Target: phage gp6-like head-tail connector protein, from Bacillales (the sequence may be just one domain of it): MTQLNKLKLMLDIAADDASEDTGLTLLLDDAESDILIWTNRRVLPSALESAQRQVAVIRYNKQGVEGQTSHSEGGISRSFDDLPTGLQNVILGQRLAKLVGYAST

Starting binder, an 86-residue minibinder and the first parent: SLSLLRAAAQLDSGEVFYFSFIIDEDDKEKRKELIEDIANLIIAKVQRRLRAEGRRPAKRIIINFVRERLDTGKPETATVEYDQNQ

In silico complex, binder last:
């Protein structure tokens, strides 16, 4: 089952209802990109596929709450700090070590 | 060609673990990737040691590497950070 179809199940959207597929795919892609940055990774591990969907759901549900203006305006927070603590811990638990200094003398 | 890679992995407690590796990678960018891979191996070994001692896993480990060349060049150094805090 694809991440999109799993996300649709989480949102109670029928599998054959494609009306939101483009927007949901964007939410999944943005969530993946953010998680890769937060974890110092180049490829999303399978252990974080559920975290990807959870971030997408949170952002999907926030679209209406922050939308006192048009849907085309930004304002959905993509900050790691805004995620639930349990989700933060899952994501940070998969963070890799990062080269932060290098000198060849 | 072969070189000696030495590592010192330091925890927030100030405790330090030492490691040595022989590596054979002449390409600078591939060698940086190899150092990151070795860093993740070191972290796994440290966390395993802590767990065996009944200790909580480390949330932050700083690893300083020194590569000793066989040629007349100066030493190569690298710092890798593992940090599960925000």
């Amino acid at each position: 089952m694809t991440q999109l179809n799993k996300l649709k199940l989480m949102l109670d959207i029928a599998a054959d209802d494609a009306s939101e597929d483009t927007g949901l795919t964007l939410l999944l892609d943005d969530a993946e990109s953010d998680i890769l940055i937060w974890t110092n990774r180049r490829v999303l591990p399978s252990a974080l596929e559920s975290a990807q969907r959870q971030v997408a759901v949170i952002r999907y549900n926030k679209q209406g709450v922050e939308g006192q203006t048009s849907h085309s305006e930004g304002g959905i927070s993509r900050s790691f700090d805004d995620l639930p603590t349990g989700l933060q811990n899952v994501i940070l638990g998969q963070r890799l070590a990062k080269l932060v200094g290098y000198a060849s003398t | 060609s072969l070189s000696l890679l030495r590592a010192a992995a330091q925890l927030d407690s100030g405790e330090v673990f030492y490691f040595s590796f022989i590596i054979d990678e002449d390409d600078k960018e591939k060698r940086k990737e190899l150092i990151e891979d070795i860093a993740n191996l070191i972290i796994a070994k440290v966390q395993r040691r802590l767990r065996a001692e009944g200790r909580r896993p480390a949330k932050r480990i700083i690893i300083n590497f020194v590569r000793e060349r066989l040629d007349t060049g100066k030493p190569e150094t690298a710092t890798v950070e593992y940090d599960q805090n925000q």

Everything below, structures and binding outcomes alike, is predicted from computed models of the two proteins together; none of it is measured.

### Candidate 1: Glu36

The mutation is phenylalanine in place of Glu36, on the binder's helix 1. In the parent, the Glu36 side chain hydrogen-bonds to the backbone of the target's Leu99 and also rests against that residue.

Bottom line on phenylalanine in place of Glu36: much poorer predicted binding. The parent stays as it is.

The model no longer places this binder on the target with any confidence, so there are no new contacts to read. A likely reason is that phenylalanine's side chain can't hydrogen-bond to the Leu99 backbone, whatever its ring might offer the leucine.

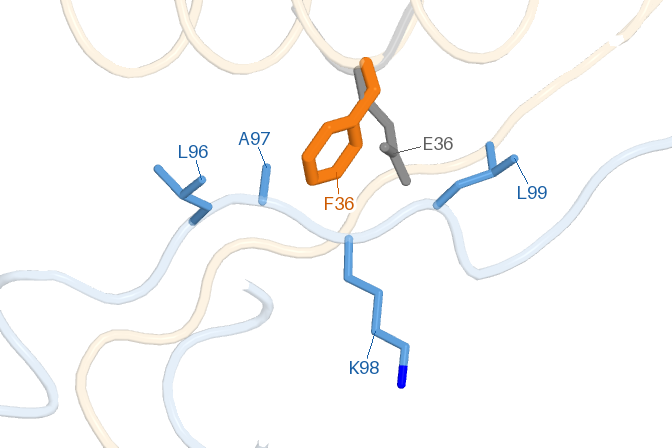
Phenylalanine in place of Glu36, laid onto the earlier design's pose, near target residues Leu96, Ala97, Lys98 and Leu99; old side chain gray, new one orange, target residues blue. Here and below, any dashes link polar atoms that lie close in one sampled model; a bond that most other predictions lack is treated as absent in the text.

### Candidate 2: Lys74 and Gln84

Two mutations arrive together: glutamate in place of Lys74 and tyrosine in place of Gln84. Lys74, on strand 4, lies against the target's Thr105. Gln84, in the loop after that strand, uses its side chain to hydrogen-bond to the backbone of the target's Leu92 and Gly93.

Honestly, the double mutant looks like a step backward in the predictions. Neither mutation is kept.

Again the model can't settle on a placement, so the contacts can't say which mutation does the harm. Losing glutamine's amide is one plausible contributor, but the lysine's charge flips at the same time.

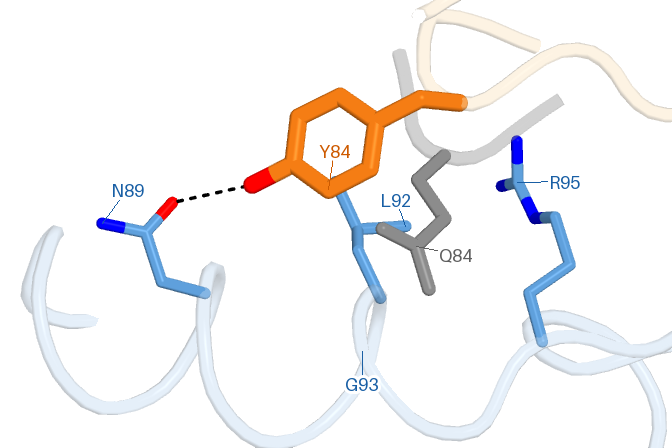
Tyrosine in place of Gln84, with target residues Asn89, Leu92, Gly93 and Arg95.

### Candidate 3: Arg69

Here it's tyrosine in place of Arg69, on strand 3. The arginine has no lasting contact with the target.

log: mut=tyrosine in place of Arg69 vs ref=the parent -> predicted equivalent.

The parent keeps its arginine. Tyrosine doesn't form a lasting contact either, which fits the flat result: swapping a charged side chain for an aromatic one seems to matter little here.

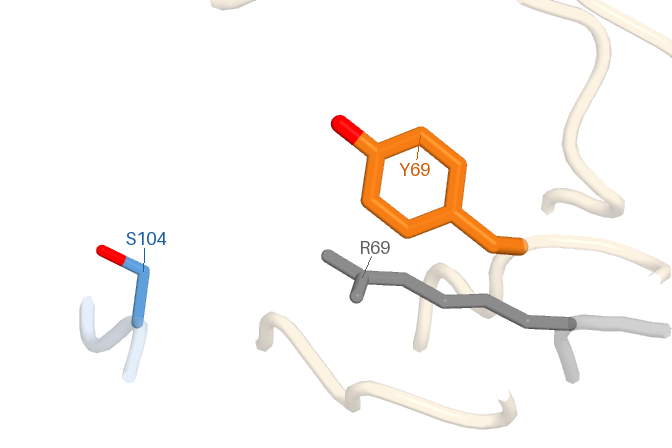
Tyrosine in place of Arg69, with the target's Ser104 nearby.

### Candidate 4: Lys28 and Thr77

This one pairs leucine in place of Lys28 with valine in place of Thr77. Lys28 sits in the loop leading to helix 1 and lies against the target's Tyr102. Thr77, on strand 4, pairs backbone to backbone with the target's Ala103.

The two mutations together likely make the binder, relative to the parent, a tighter one, as far as the model can tell. Both carry forward, so the new parent has Leu28 and Val77.

Leu28 loses the lasting contact with Tyr102, while Val77 keeps the backbone pairing. Elsewhere, the binder's Gln84 side chain gains a hydrogen bond to the backbone of the target's Arg95, and Glu76 no longer rests on Ser104. That new bond may help, but nothing here separates the two mutations, so neither earns the credit alone.

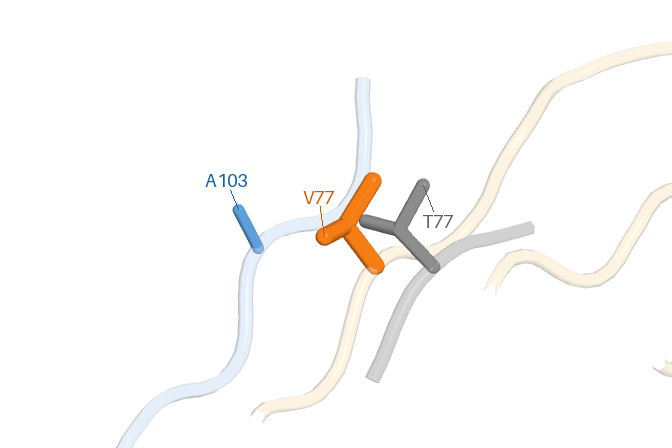
Valine in place of Thr77, beside the target's Ala103.

### Candidate 5: Arg48

The mutation is alanine in place of Arg48, on helix 1. The arginine makes no lasting contact with the target.

It is alanine in place of Arg48 that is being evaluated, and the resulting binder is predicted to be a looser binder of the target than the parent. Arg48 stays.

Alanine touches nothing on the target either. Near the binder's end, the Asn85 backbone picks up a hydrogen bond to the target's Arg95, and Gln86 trades the target's Leu92 for its Phe80. Those shifts don't explain the loss.

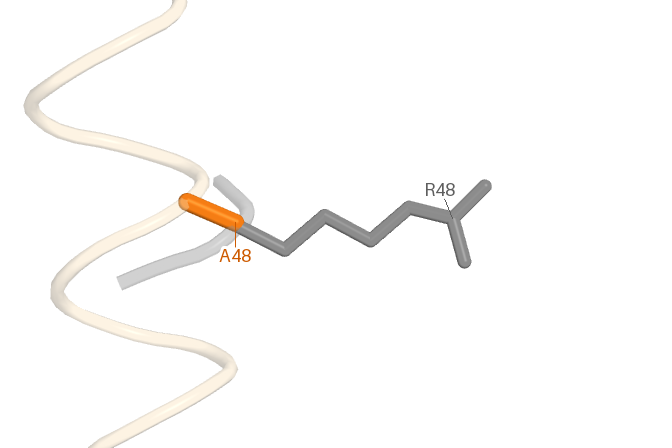
Alanine in place of Arg48, with no target residue close enough to be drawn.

### Candidate 6: Pro75

Next is isoleucine in place of Pro75, on strand 4. In the current parent, the proline only grazes the target's Ala103, Ser104 and Thr105.

Bottom line on isoleucine in place of Pro75: improved binding, by prediction. Ile75 joins the parent.

The isoleucine's backbone now hydrogen-bonds with Thr105, including backbone to backbone, and the neighboring Lys74 settles against Ser104. The chemistry is plausible: proline has no backbone N-H to give to strand pairing, and isoleucine does.

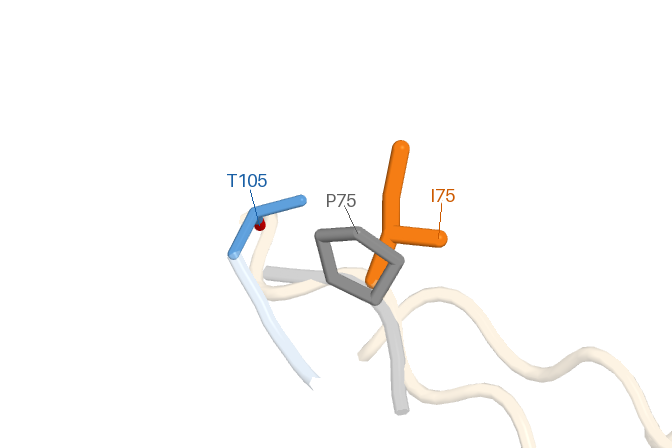
Isoleucine in place of Pro75, beside the target's Thr105.

### Candidate 7: Ser3

This is phenylalanine in place of Ser3, on strand 1. The serine has no lasting contact with the target.

Honestly, the phenylalanine mutant looks like a step backward, at least as modeled. Ser3 stays.

Phe3 doesn't reach the target either, yet contacts move around. The binder's Arg31 now hydrogen-bonds to and lies against the target's Tyr102, and the binder's Glu36 hydrogen-bonds to the target's Asn40. In exchange, Glu29 leaves Tyr102, Lys74 leaves Ser104 and Tyr82 leaves Leu96. With gains and losses mixed, the contacts don't settle the cause.

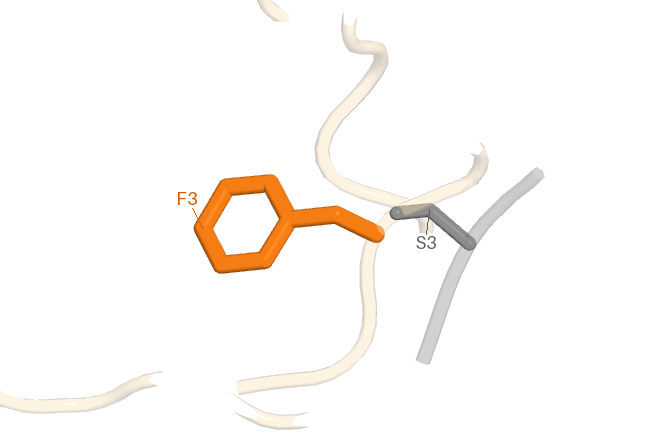
Phenylalanine in place of Ser3, with no target residue close enough to be drawn.

### Candidate 8: Glu29 and Ile43

Two mutations again: glutamine in place of Glu29 and leucine in place of Ile43. Glu29, in the loop before helix 1, rests against the target's Tyr102. Ile43, on helix 1, only brushes the target's Ala97.

log: mut=glutamine in place of Glu29 plus leucine in place of Ile43 vs ref=the parent -> predicted much worse.

Neither is kept. Gln29 loses its hold on Tyr102, while Leu43 still just brushes Ala97. Leu28, Arg31 and Lys32 all move onto Tyr102, but Lys74 lets go of Ser104, Tyr82 of Leu96 and Gln84 of Leu92. Removing the charge at position 29 may matter; the pairing leaves that open.

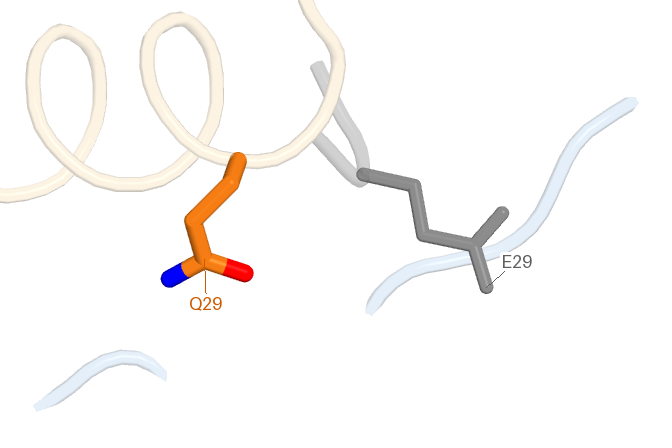
Glutamine in place of Glu29, with the old binder laid onto the new pose and no target residue close enough to be drawn.

### Candidate 9: Gln84

Position 84 is back, now alone, with methionine in place of Gln84. In the current parent, this glutamine lies against the target's Leu92 and Gly93, and its side chain hydrogen-bonds to the backbone of Gly93 and Arg95.

Methionine in place of Gln84 likely makes the binder, relative to the parent, a looser one, according to the model. Gln84 stays.

Met84 keeps only the contact with Gly93, and both hydrogen bonds are gone. Lys74 and Tyr82 also lose their contacts with Ser104 and Leu96. The simplest reading is that methionine can't replace the amide's hydrogen bonding.

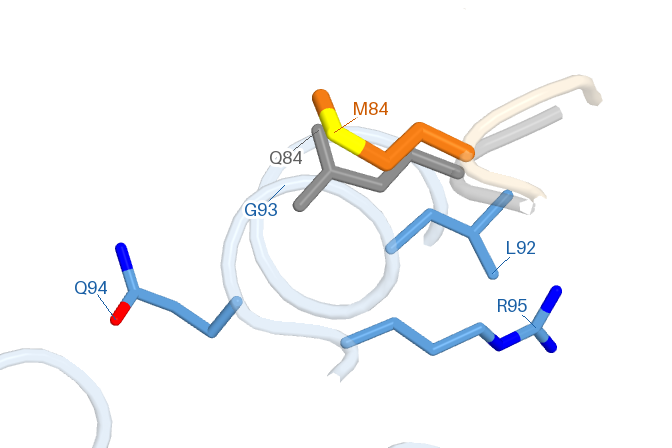
Methionine in place of Gln84, with target residues Leu92, Gly93, Gln94 and Arg95.

### Candidate 10: Thr79

The mutation is valine in place of Thr79, on strand 4. The threonine pairs backbone to backbone with the target's Val100 and Gly101 and lies against both.

It is valine in place of Thr79 that is being evaluated, and the resulting binder is predicted to be about as tight a binder of the target as the parent. Thr79 stays in the parent.

Val79 keeps the backbone pairing and the contact with Val100, though not the one with Gly101. The binder's Gln86 also gains a hydrogen bond to the target's Gln88. Since the backbone pairing survives, the side chain's hydroxyl is probably not essential here.

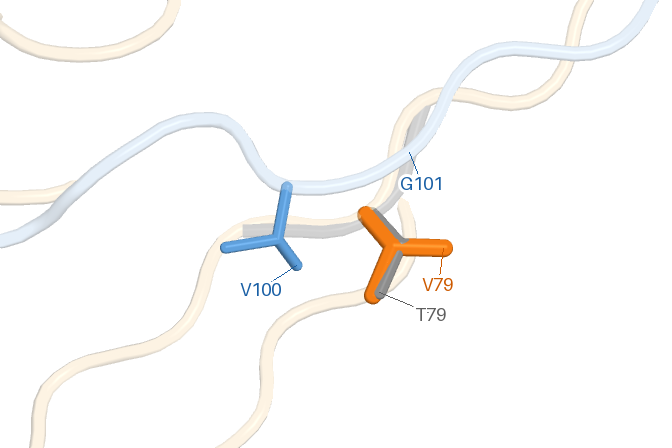
Valine in place of Thr79, with target residues Val100 and Gly101.

### Candidate 11: Arg67

Now isoleucine in place of Arg67, on strand 3. The arginine has no lasting contact with the target.

Bottom line on isoleucine in place of Arg67: poorer predicted binding. The parent keeps Arg67.

Ile67 stays clear of the target too. Around the target's Tyr102, the binder's Leu28, Lys32 and Ile35 move in while Glu29 and Glu76 lose their packing, and Lys74 leaves Ser104. This reshuffling doesn't give a clear reason for the drop.

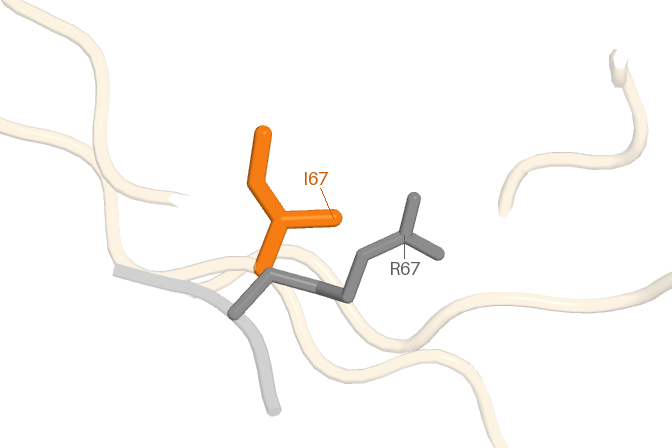
Isoleucine in place of Arg67, with no target residue close enough to be drawn.

### Candidate 12: Asp83

This is asparagine in place of Asp83, near the end of strand 4. The aspartate's backbone hydrogen-bonds to the target's Arg95.

Honestly, the asparagine mutant looks like a wash in the predictions. The parent keeps Asp83.

Asn83 makes the same backbone hydrogen bond, though Tyr82 loses its contact with Leu96. The side chain's negative charge therefore seems dispensable, even with an arginine next door.

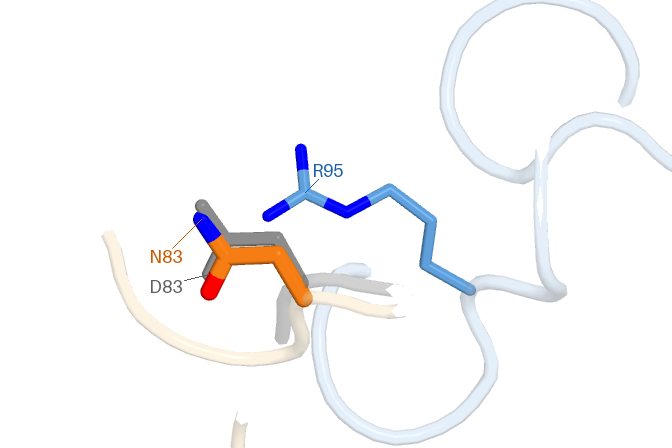
Asparagine in place of Asp83, beside the target's Arg95.

### Candidate 13: Gln84

Same position, different chemistry: aspartate in place of Gln84. The glutamine still lies against the target's Leu92 and Gly93 and hydrogen-bonds through its side chain to the backbone of Gly93 and Arg95.

log: mut=aspartate in place of Gln84 vs ref=the parent -> predicted much worse.

Gln84 stays. Asp84 only skims Leu92, Gly93 and Arg95. Glu36 gains a hydrogen bond to the target's Asn40 and Asn85 moves against Leu92, while Tyr82 loses Leu96. Aspartate is shorter than glutamine and has no amide, which probably costs it those hydrogen bonds.

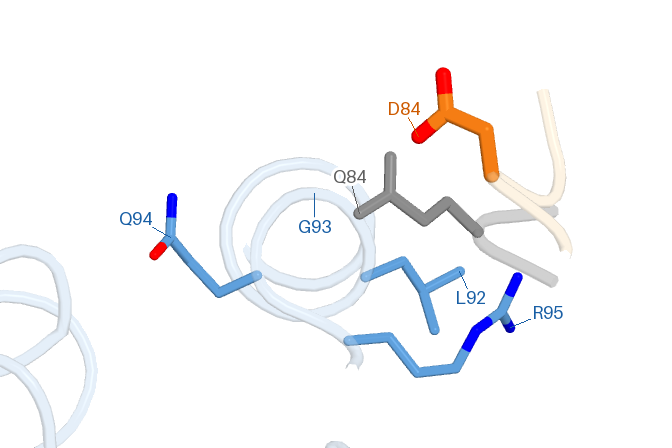
Aspartate in place of Gln84, with target residues Leu92, Gly93, Gln94 and Arg95.

### Candidate 14: Tyr82

The mutation is phenylalanine in place of Tyr82, on strand 4. The tyrosine lies against the target's Leu96 and Ala97.

Phenylalanine in place of Tyr82 likely makes the binder, relative to the parent, a tighter one, if the model is right. Phe82 carries forward.

Phe82 keeps Ala97 but not Leu96, so the contacts alone don't account for the gain. It may be that losing the polar hydroxyl suits this nonpolar patch.

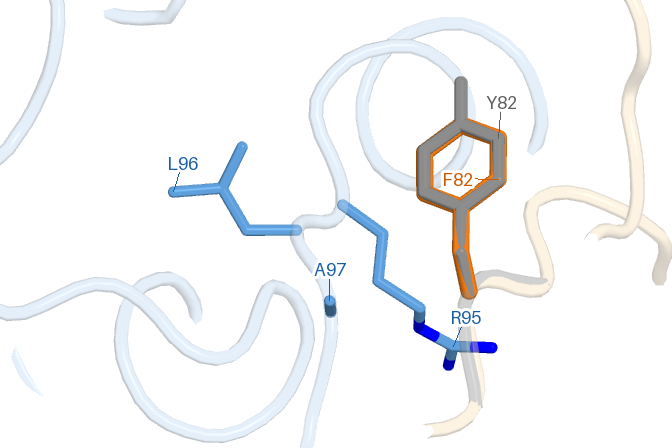
Phenylalanine in place of Tyr82, with target residues Arg95, Leu96 and Ala97.

### Candidate 15: Asp37

Here serine goes in place of Asp37, on helix 1. The aspartate forms a salt bridge with the target's Arg42.

It is serine in place of Asp37 that is being evaluated, and the resulting binder is predicted to be a looser binder of the target than the parent. Asp37 stays.

Ser37 has no lasting contact with the target. Leu28 and Lys32 shift onto Tyr102 and Glu76 onto Ser104, but Glu29 leaves Tyr102 and Glu36 leaves Lys98. The likely cost is the salt bridge, which an uncharged serine can't make.

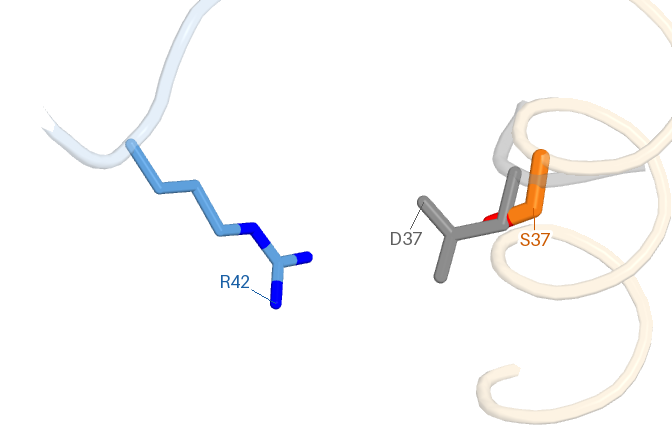
Serine in place of Asp37, beside the target's Arg42.

### Candidate 16: Ala78

The mutation is threonine in place of Ala78, on strand 4. The alanine just grazes the target's Leu99, Gly101 and Tyr102.

Bottom line on threonine in place of Ala78: much poorer predicted binding. Ala78 stays.

Thr78 presses against Leu99, and Glu76 gains Ser104, but Glu29 loses Tyr102 and Lys32 loses Leu99. Threonine is bulkier than alanine, so it may be crowding out its neighbors.

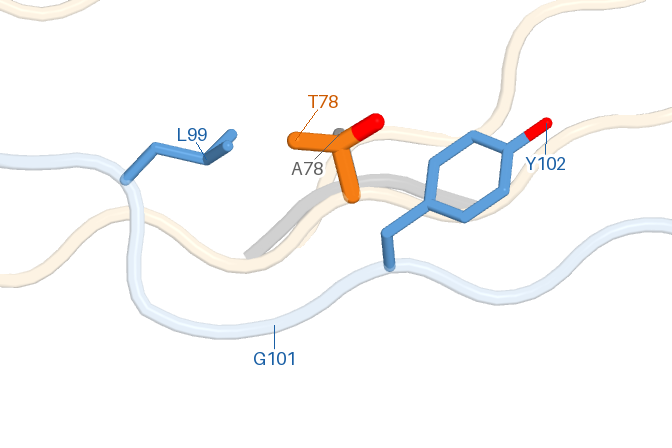
Threonine in place of Ala78, with target residues Leu99, Gly101 and Tyr102.

### Candidate 17: Asp12

This is lysine in place of Asp12, in a loop with no lasting contact with the target.

Honestly, the lysine mutant looks like a wash, as predicted. The parent keeps Asp12.

Lys12 doesn't touch the target either, and no other contact changes. Even a full charge reversal appears harmless this far from the interface.

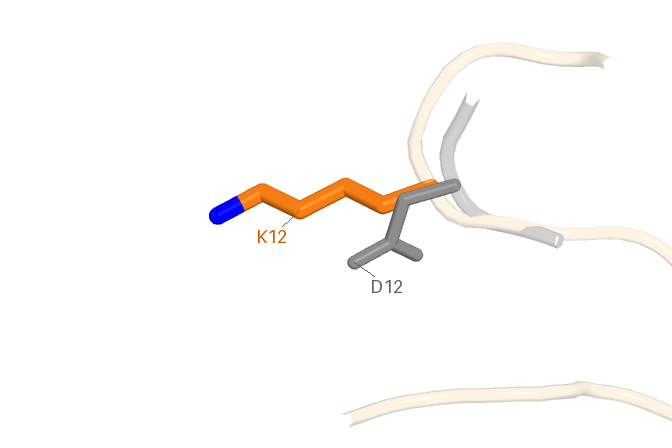
Lysine in place of Asp12, with no target residue close enough to be drawn.

### Candidate 18: Ile75 and Ala78

Two strand 4 mutations come together: valine in place of Ile75 and lysine in place of Ala78. Ile75 has its backbone hydrogen bonds with the target's Thr105, and Ala78 grazes Leu99, Gly101 and Tyr102.

log: mut=valine in place of Ile75 plus lysine in place of Ala78 vs ref=the parent -> predicted much worse.

Neither is kept, and the model finds no reliable placement to inspect. A long, charged lysine where a small alanine sits is the likelier problem, given the threonine result, but the valine isn't tested on its own.

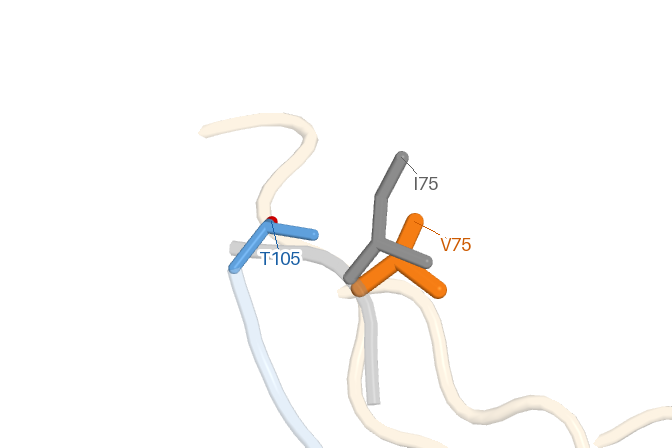
Valine in place of Ile75, laid onto the earlier design's pose, beside the target's Thr105.

### Where it ends up

The overall best is the parent left standing: the starting binder with Leu28, Ile75, Val77 and Phe82. It is predicted to bind far better than the start.

Final binder: SLSLLRAAAQLDSGEVFYFSFIIDEDDLEKRKELIEDIANLIIAKVQRRLRAEGRRPAKRIIINFVRERLDTGKIEVATVEFDQNQ

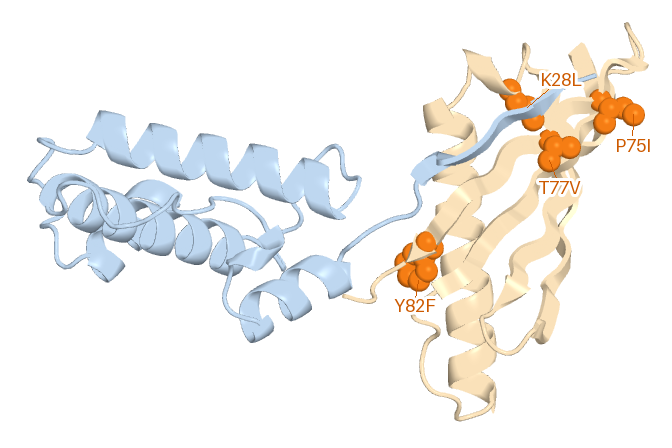
The whole final complex, target pale blue and binder pale orange, with the side chains that differ from the start as orange spheres.

### What this target wants from a binder

The predictions favor a strand that pairs with the target's own edge, from Arg95 to Thr105. Binder strand 4 does this, largely through its backbone, so positions 77, 79 and 83 tolerate modest side-chain swaps. At 75, choose a residue that can pair fully: isoleucine is favored over proline, and valine remains unresolved.

Keep position 78 small; threonine looks bad there, and lysine fails alongside another mutation. At 82, use a nonpolar aromatic, with phenylalanine favored over tyrosine.

At 84, keep glutamine. Methionine and aspartate both lose its hydrogen bonds and score as looser, and tyrosine also fares badly, though in a pair.

On helix 1, keep an acid at 36 for the Leu99 backbone and another at 37 for Arg42. Asn40, which reaches the Ala97 backbone, and Glu76, which hydrogen-bonds to Tyr102, look useful but are never varied. Keeping Glu29 is sensible, though its only test is a paired one. Leucine at 28 is likewise favored only together with Val77.

Finally, don't assume that residues away from the interface are free to change. Positions 12 and 69 look tolerant, but the mutations at 3, 48 and 67 are all predicted to weaken binding, for reasons the contacts don't reveal.